Scientist: The target is a DUF4351 domain-containing protein from an unclassified Nostoc.

Target sequence: MKHPLSNVHYNYYDEKIGLHQGIQQGIQQGMQRQLVRLLQRRFGEIPQELVVRLEGESVEKLESLMDTAIAVNSLDEFLQSYN

Starting antibody Fv, numbered sequentially along each chain: VH: QVQLQQSDAELVKPGASVKISCKASGYSITKDILHWVKQKPEQGLEWIGYILLSWDLIKYNEKFKGKATLTADKSSSTAYMQLNSLTSEDSAVYFCKMSGGHYWGQGTTLTVSS VL: DIVMTQSQKFMSTSLGNRVSVTCKASQNIYESLAWFQQKPGQSPKTLIYSADVRNSGVPDRFTGSGSGTDFTLTINNVQSEDLAEYFCQQYNSDPYTFGGGTKLEIK

Predicted complex (target, then binder):
């Protein structure tokens, strides 16, 4: 949870920046969950280390990894391409 | 035909160590996660840990750190679990399992008896 | 640790009936849930993974449902060969944990 920038000087622009950051985090989190779901449905269990690493990836990287997850034939292939 | 063939039942004394093997045929152990699971009638199933050769990852349930050691030999497609400092609480059936193909070994019964 | 609870340890039913085995997680596990069947003297067999994906070779009468914390394995048209113990397992978080099992008796 992020703290407000300043309670004394909070204004409209600070609120709008916070809203945009929250939306971007939500998009990233949603994409990460869908990728994890796809991998699990195709390959079963995936390592927790992969789940954690995906939490740190950009939206752009997650989009690319989604394409990879559709294309590969095993968890091994996905993990090799991820490195 | 995919099979996970485990080593034979073991009868050992307290304080000893044992190494249980799990050989995959028709499927490579490099393809996905290989788990080890302990089963006791009264306590049910417990996850021991896994080995994931793609990322050189070995993970242990904290309960089994120091008790179990997981290794594998890619060339023979065989995973191993060594259990140390055995006590009667280690008497159980131990299974290996491949995640992606959902293959289970037949189980290895370990009996620790004085 | 995530506790997996199967509240019914024993269930009894008749051939052809529908039975539901439940499993509750102590926290959100999304869809990271598997169901196993184990017959006496045998190793477990994976029935369902990802909460609702049927494993290859598993009859259509086995279905999984749920997400988050509440999960159900439904067996339709129960057959005599369904005499077994059924376990759920979560694989969302380390350590992976199993439910205590539900023994199905068929009369």
């Amino acid at each position: 949870m992020k703290h407000p920038l300043s309670n004394v000087h909070y204004n409209y622009y600070d609120e709008k920046i916070g809203l945009h950051q929250g939306i971007q985090q939500g998009i990233q989190q949603g994409m990460q969950r869908q990728l994890v779901r796809l991998l699990q449905r195709r390959f079963g269990e995936i390592p927790q280390e992969l789940v954690v690493r995906l939490e740190g990836e950009s939206v752009e990287k997650l989009e690319s990894l989604m394409d990879t997850a559709i294309a590969v034939n095993s968890l091994d292939e996905f993990l090799q391409s991820y490195n | 035909q995919v099979q996970l063939q485990q080593s034979d039942a073991e009868l050992v004394k307290p304080g000893a160590s044992v190494k249980i093997s799990c050989k995959a045929s028709g499927y490579s152990i490099t393809k996905d996660i290989l788990h080890w699971v302990k089963q006791k009638p009264e306590q049910g199933l417990e996850w021991i840990g896994y080995i994931l050769l793609s990322w050189d990852l070995i993970k242990y349930n904290e309960k089994f750190k120091g008790k179990a050691t997981l290794t594998a030999d890619k060339s023979s497609s065989t995973a191993y679990m060594q259990l140390n400092s055995l006590t009667s609480e280690d008497s159980a059936v131990y299974f290996c399992k491949m995640s992606g193909g959902h293959y289970w070994g037949q189980g290895t019964t370990l009996t620790v008896s004085s | 640790d995530i506790v997996m609870t199967q509240s019914q340890k024993f269930m009894s039913t008749s051939l052809g009936n529908r039975v539901s085995v439940t499993c509750k997680a102590s926290q959100n596990i999304y869809e990271s849930l598997a169901w196993f069947q184990q017959k006496p003297g045998q190793s477990p067999k994976t029935l369902i993974y990802s909460a609702d994906v049927r494993n290859s070779g598993v009859p259509d009468r086995f279905t999984g449902s749920g997400s988050g914390t509440d999960f159900t394995l439904t067996i339709n048209n129960v057959q005599s060969e369904d005499l077994a113990e059924y376990f759920c397992q979560q694989y969302n978080s380390d350590p992976y944990t199993f439910g205590g099992g539900t023994k199905l008796e068929i009369k």

Colleague: Every structure and binding outcome here is computed rather than measured.

Scientist: The first candidate is heavy-chain His35 to Arg. The histidine hydrogen-bonds to the target's Glu45 and packs against it. Is this predicted to strengthen or weaken binding?

Colleague: Predicted to weaken it, so the starting design remains the parent. Arginine forms a salt bridge with Glu45, but heavy-chain Lys31 and Ser54 lose hydrogen bonds to the target's Asp76, although Lys31 gains a salt bridge there. The longer side chain probably shifts the fit.

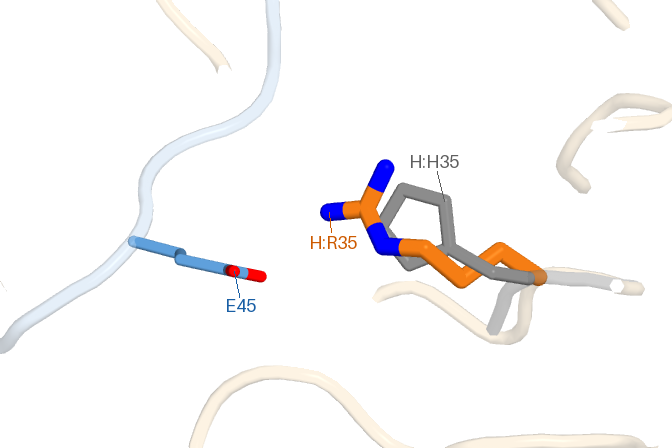
Heavy-chain His35 to Arg beside Glu45, with the old side chain gray, the new one orange and target residues blue. In every panel, a dashed line is a polar contact in that particular model; the text follows the consensus of the predictions, so the two can differ.

Scientist: Light-chain Tyr91 rests against the target's Gln40 and Glu45. Is Tyr91 to Thr expected to increase affinity?

Colleague: Yes, an increase is expected, and this becomes the parent. Threonine keeps only the Glu45 contact. Two hydrogen bonds disappear elsewhere, while heavy-chain Lys31 gains contacts with the target's Ser74 and Leu75. Removing the bulky ring may let the antibody settle better.

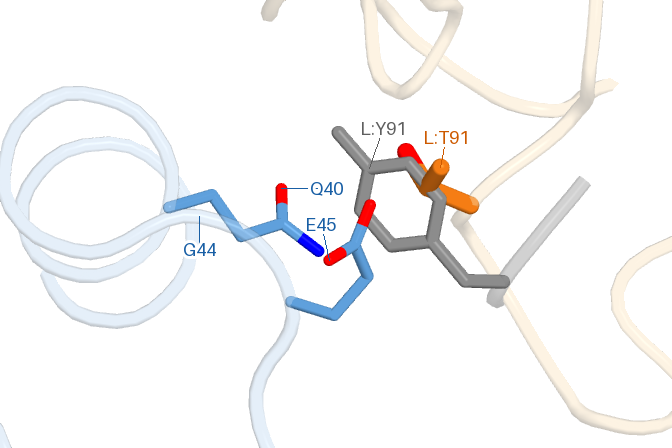
Light-chain Tyr91 to Thr with the target's Gln40, Gly44 and Glu45.

Scientist: Light-chain Ser93 only grazes the target's Gln48. Would I regret ordering Ser93 to Asn?

Colleague: Not really; predicted binding is unchanged, and the parent stays. Asparagine is just as peripheral.

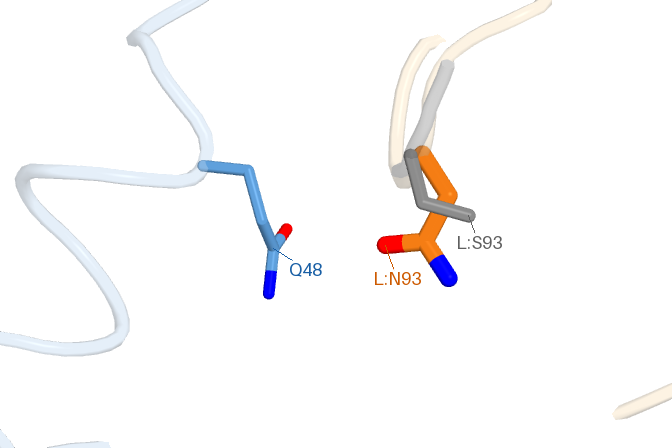
Light-chain Ser93 to Asn near the target's Gln48.

Scientist: Quick question: does heavy-chain Ile33 to Met, together with light-chain Ser93 to Asn, improve binding? Ile33 lies against the target's Glu45, Ile46 and Leu75, while Ser93 skims Gln48.

Colleague: Yes, predicted binding goes up, and both carry forward. Methionine keeps those contacts and adds the target's Pro47, though two hydrogen bonds to Glu45 are lost nearby. Asn93 still skims Gln48 and was neutral alone, so methionine likely deserves the credit. Its flexible, unbranched chain may mold better to this largely nonpolar patch.

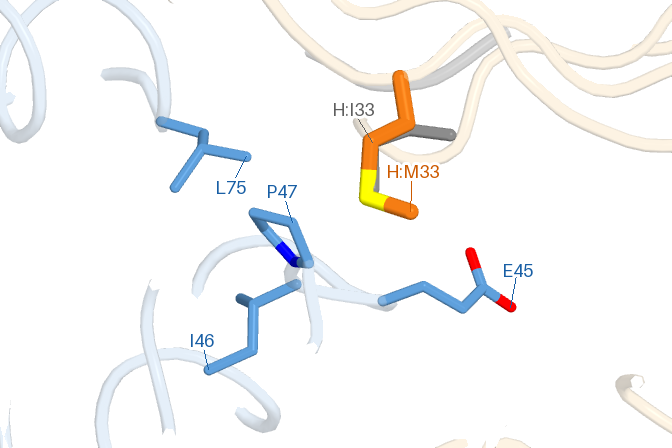
Heavy-chain Ile33 to Met with the target's Glu45, Ile46, Pro47 and Leu75.

Scientist: Light-chain Tyr96 makes only glancing contact with the target's Ile46 and Gln48. What does Tyr96 to Arg do to affinity?

Colleague: Raises it in the predictions, making this the parent. Arginine forms a salt bridge with the target's Glu45 and hydrogen-bonds to the Ile46 backbone. Heavy-chain His35 regains its hydrogen bond to Glu45, while heavy-chain Ser99 loses one. This position seems to give arginine room to reach both an acid and a backbone carbonyl.

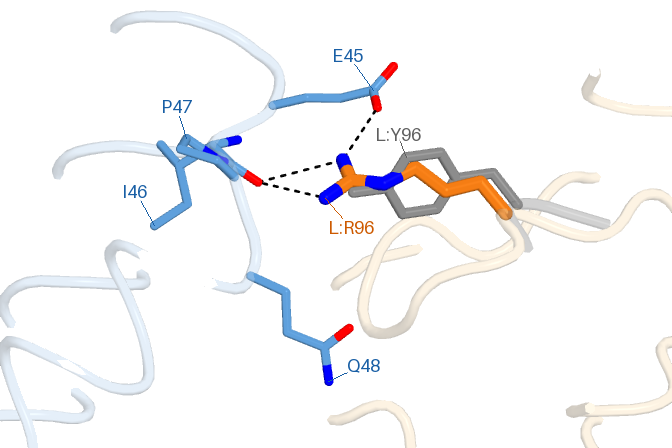
Light-chain Tyr96 to Arg with the target's Glu45, Ile46, Pro47 and Gln48.

Scientist: Light-chain Ser50 hydrogen-bonds to the target's Gln40 backbone and touches Arg41, while light-chain Asn93 brushes Gln48. Is Ser50 to Asp with Asn93 to Leu predicted to strengthen or weaken binding?

Colleague: Neither; predicted binding stays about the same, so neither is kept. Asp50 forms salt bridges with the target's Arg37 and Arg41, and Leu93 packs against Gln48. However, light-chain Glu31 loses its salt bridge to Arg37, so the acids may partly be trading a partner.

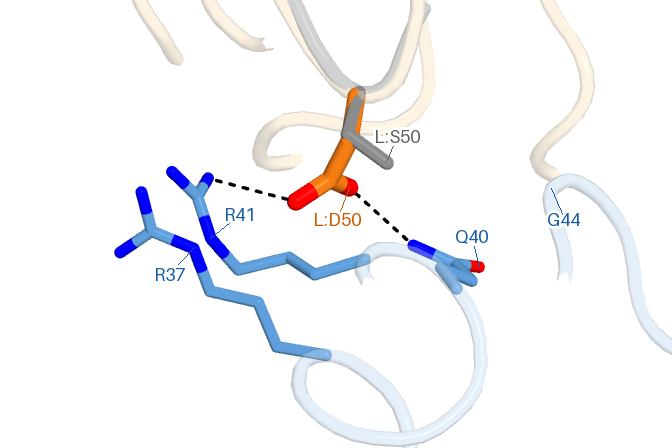
Light-chain Ser50 to Asp with the target's Arg37, Gln40 and Arg41.

Scientist: Heavy-chain Thr30 hardly reaches the target's Asp76. Is Thr30 to Ser expected to increase affinity?

Colleague: No change is expected, and the parent stays. Serine's contact is equally faint, so the missing methyl probably contributed little.

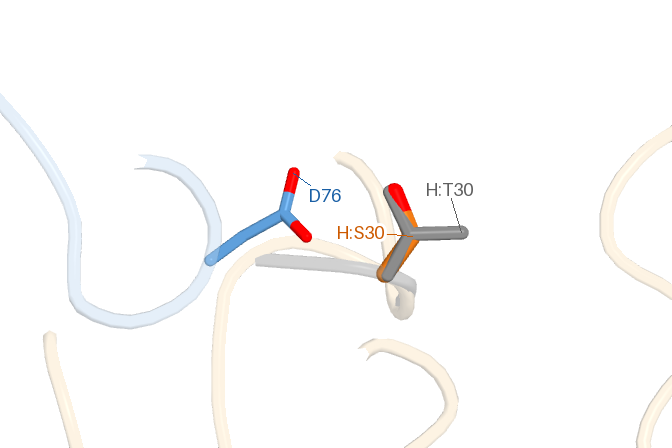
Heavy-chain Thr30 to Ser near the target's Asp76.

Scientist: Light-chain Thr91 sits against the target's Glu45. Is Thr91 to Met an order I'd regret?

Colleague: Not really; modelled binding is unchanged, and threonine stays. Methionine makes the same contact, suggesting the earlier gain came from shedding tyrosine's ring rather than from anything particular to threonine.

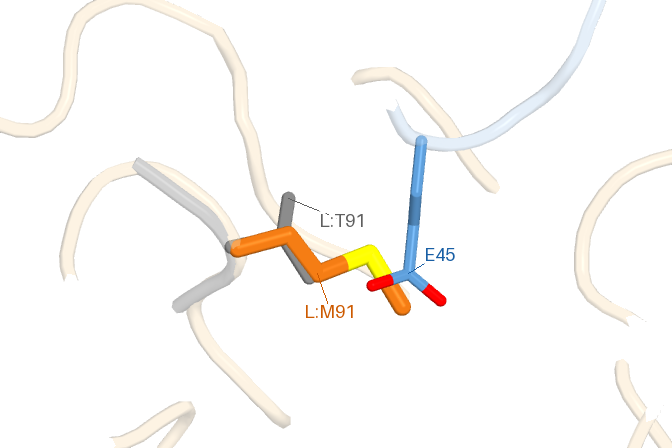
Light-chain Thr91 to Met beside the target's Glu45.

Scientist: Does heavy-chain Leu52 to Ile make it bind better? The leucine touches the target's Pro47 and Leu79.

Colleague: No, predicted binding is about the same, so leucine stays. Isoleucine keeps Pro47 but loses Leu79. Other heavy-chain residues also cover Leu79, which may cushion the loss.

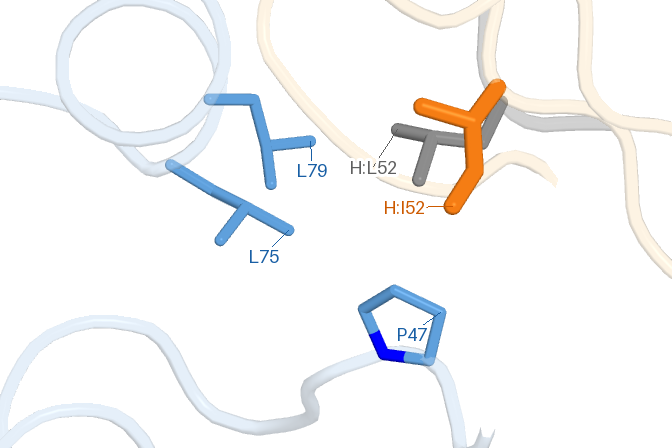
Heavy-chain Leu52 to Ile with the target's Pro47, Leu75 and Leu79.

Scientist: Light-chain Tyr49, in the framework, leans on the target's Arg41 and Gly44. What does Tyr49 to Ser do to affinity?

Colleague: Nothing meaningful; predicted affinity holds steady, and the parent stays. Serine makes no lasting target contact, so the ring apparently adds little.

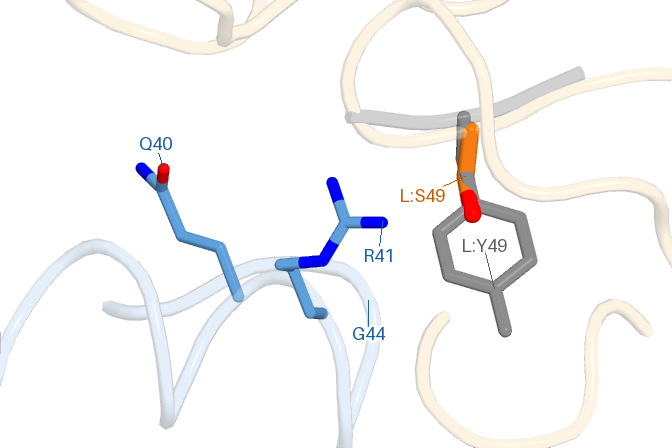
Light-chain Tyr49 to Ser with the target's Gln40, Arg41 and Gly44.

Scientist: Heavy-chain Met33 contacts the target's Glu45, Ile46, Pro47 and Leu75. Is Met33 to Tyr predicted to strengthen or weaken binding?

Colleague: Predicted to weaken it greatly, so methionine stays. Tyrosine touches all four and adds a hydrogen bond to the Ile46 backbone, but light-chain Arg96 loses its bond to that backbone. Heavy-chain His35 and Tyr50 also lose their packing against the target's Glu45 and Pro47, respectively. The rigid ring probably crowds its neighbors.

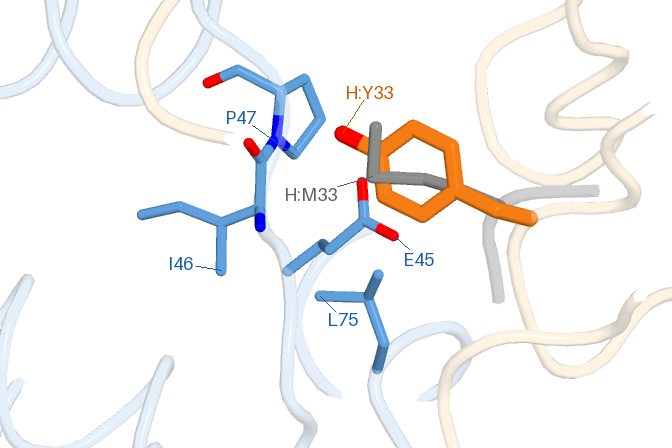
Heavy-chain Met33 to Tyr with the target's Glu45, Ile46, Pro47 and Leu75.

Scientist: Is light-chain Tyr49 to Gly expected to increase affinity? It removes the side chain touching the target's Arg41 and Gly44.

Colleague: No change is expected, and tyrosine stays. Like serine, glycine has no consistent target contact, again suggesting this side chain is dispensable for binding.

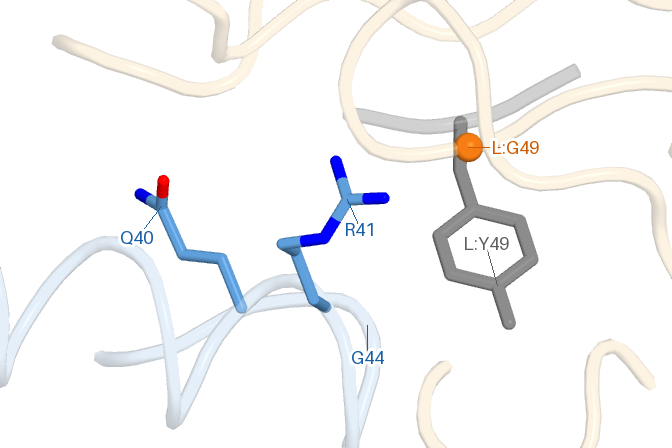
Light-chain Tyr49 to Gly with the target's Gln40, Arg41 and Gly44.

Scientist: Light-chain Ser32 and Ser50 both hydrogen-bond to the target's Gln40, and Ser50 also touches Arg41. Would I regret Ser32 to Arg with Ser50 to Ile?

Colleague: Not really; computed binding is unchanged, and both serines stay. The new residues pack against Gln40 without those hydrogen bonds, and Ile50 also contacts the target's Arg37 and Arg41. Arg32 lands near the target's like-charged Arg33. Gains and losses may cancel, but the pair can't be separated.

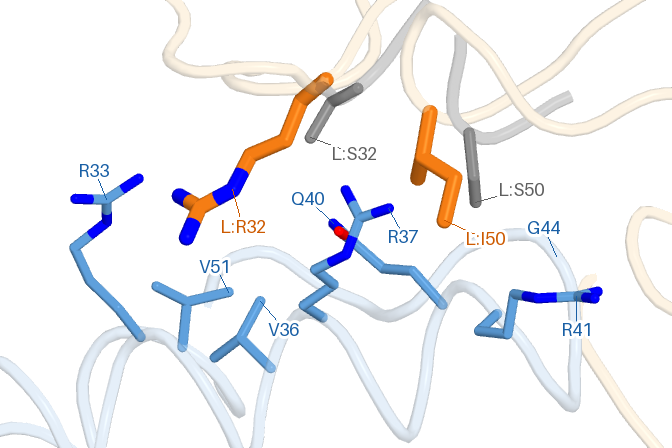
Light-chain Ser32 to Arg and Ser50 to Ile with the target's Arg33, Arg37, Gln40 and Arg41.

Scientist: Does heavy-chain Met33 to Arg improve binding? Methionine nestles among the target's Glu45, Ile46, Pro47 and Leu75.

Colleague: No, it is predicted to bind far worse, and the parent stays. No reliable pose emerges, so contacts can't explain the result. Plausibly, a bulky charged group suits this snug, largely nonpolar site poorly, even with Glu45 nearby.

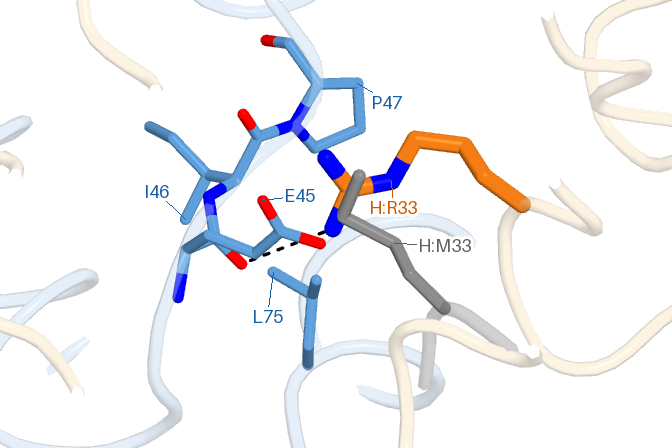
Heavy-chain Met33 to Arg with the target's Glu45, Ile46, Pro47 and Leu75.

Scientist: Light-chain Tyr30 lies against the target's Arg33. What does Tyr30 to Trp do to affinity?

Colleague: Predicted affinity holds steady, so tyrosine stays. Tryptophan makes the same contact, and either ring seems adequate against the arginine.

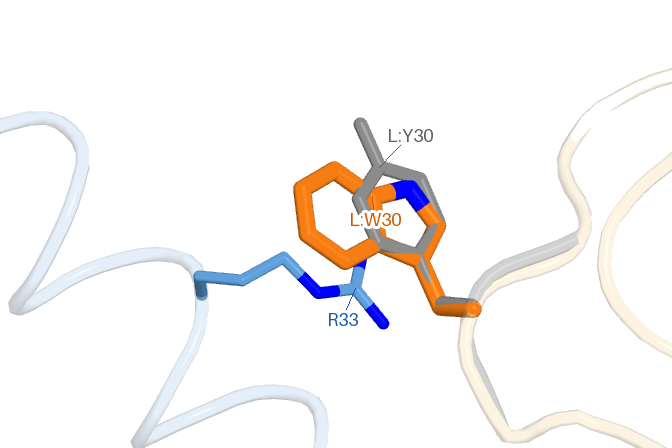
Light-chain Tyr30 to Trp beside the target's Arg33.

Scientist: Is heavy-chain Thr30 to Ile, at that faint contact with the target's Asp76, predicted to strengthen or weaken binding?

Colleague: Neither in the predictions, and threonine stays. Isoleucine also scarcely reaches Asp76, so polarity seems unimportant here.

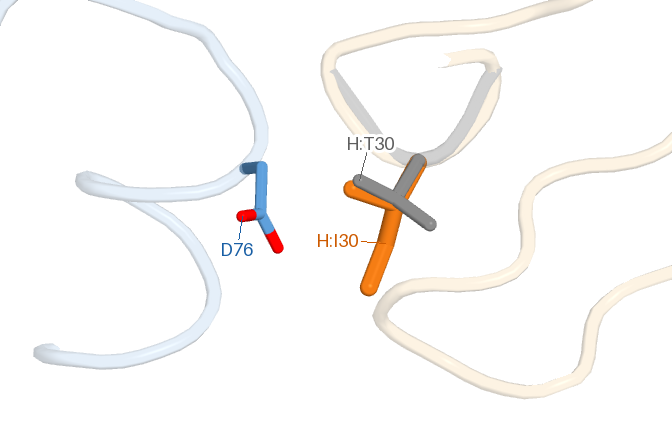
Heavy-chain Thr30 to Ile near the target's Asp76.

Scientist: Heavy-chain Trp55 covers the target's Glu49, Leu50, Leu79 and Tyr82. Is Trp55 to Met expected to increase affinity?

Colleague: No change is expected, so tryptophan stays. Methionine retains only Leu79, while heavy-chain Leu52 shifts from Leu79 to the target's Leu75. The contacts don't explain why losing so much packing costs so little.

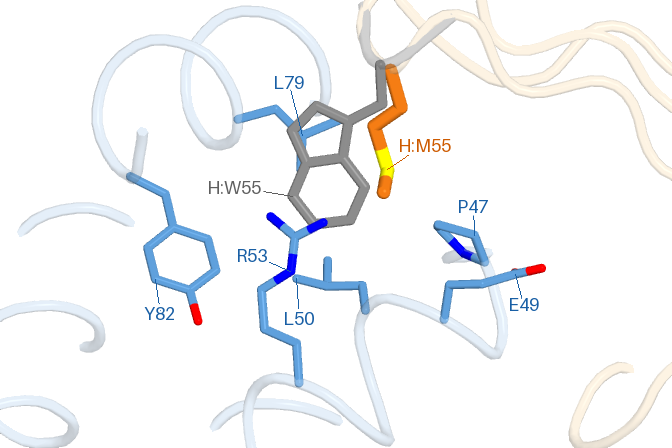
Heavy-chain Trp55 to Met with the target's Glu49, Leu50, Leu79 and Tyr82.

Scientist: Light-chain Glu31 forms a salt bridge with the target's Arg37. Would I regret Glu31 to Asp?

Colleague: Not really; predicted binding is unchanged, and glutamate stays. The shorter acid preserves the salt bridge, probably because arginine can flex to meet it.

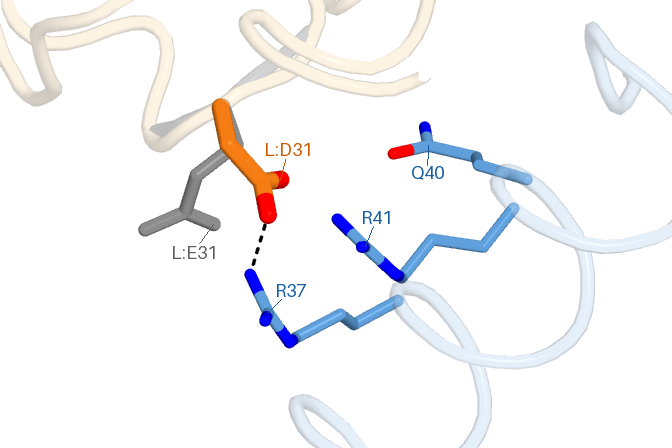
Light-chain Glu31 to Asp with the target's Arg37, Gln40 and Arg41.

Scientist: Which design is best overall?

Colleague: The one with heavy-chain Ile33 to Met and light-chain Tyr91 to Thr, Ser93 to Asn and Tyr96 to Arg. It is predicted to bind far better than the start, with a confidently modelled interface.

Its sequence: VH: QVQLQQSDAELVKPGASVKISCKASGYSITKDMLHWVKQKPEQGLEWIGYILLSWDLIKYNEKFKGKATLTADKSSSTAYMQLNSLTSEDSAVYFCKMSGGHYWGQGTTLTVSS VL: DIVMTQSQKFMSTSLGNRVSVTCKASQNIYESLAWFQQKPGQSPKTLIYSADVRNSGVPDRFTGSGSGTDFTLTINNVQSEDLAEYFCQQTNNDPRTFGGGTKLEIK

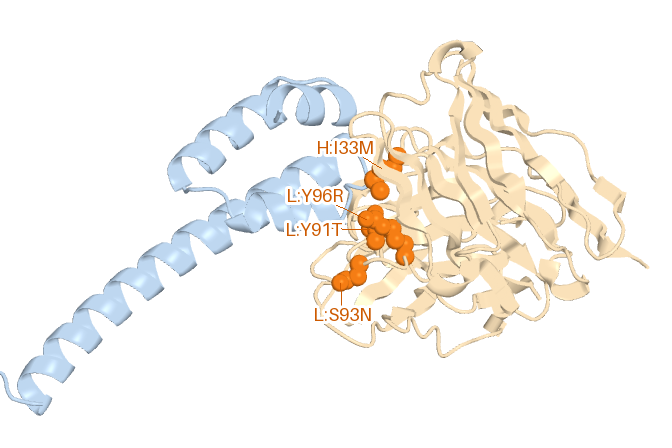
The final complex, with the target pale blue, the binder pale orange and substituted side chains as orange spheres.

Scientist: What does this target want from a binder?

Colleague: The predictions favor a close fit around its Glu45, Ile46 and Pro47 loop and nearby Leu75. That means flexible, nonpolar methionine at heavy-chain 33, and threonine or methionine rather than tyrosine at light-chain 91. Glu45 is best met by heavy-chain His35 and Lys97 and light-chain Arg96, which also bonds to the loop's backbone.

Around that center, heavy-chain Tyr50 and Lys59 engage the target's Glu49, nonpolar heavy-chain 52 and 55 cover its Leu79 patch, and acids at light-chain 31 and 52 face its Arg37 and Arg41. The substitutions tried in this outer zone make little predicted difference.

The predictions argue against tyrosine or arginine at heavy-chain 33 and arginine at heavy-chain 35. A new hydrogen bond or salt bridge seems not to pay when it disturbs the surrounding fit.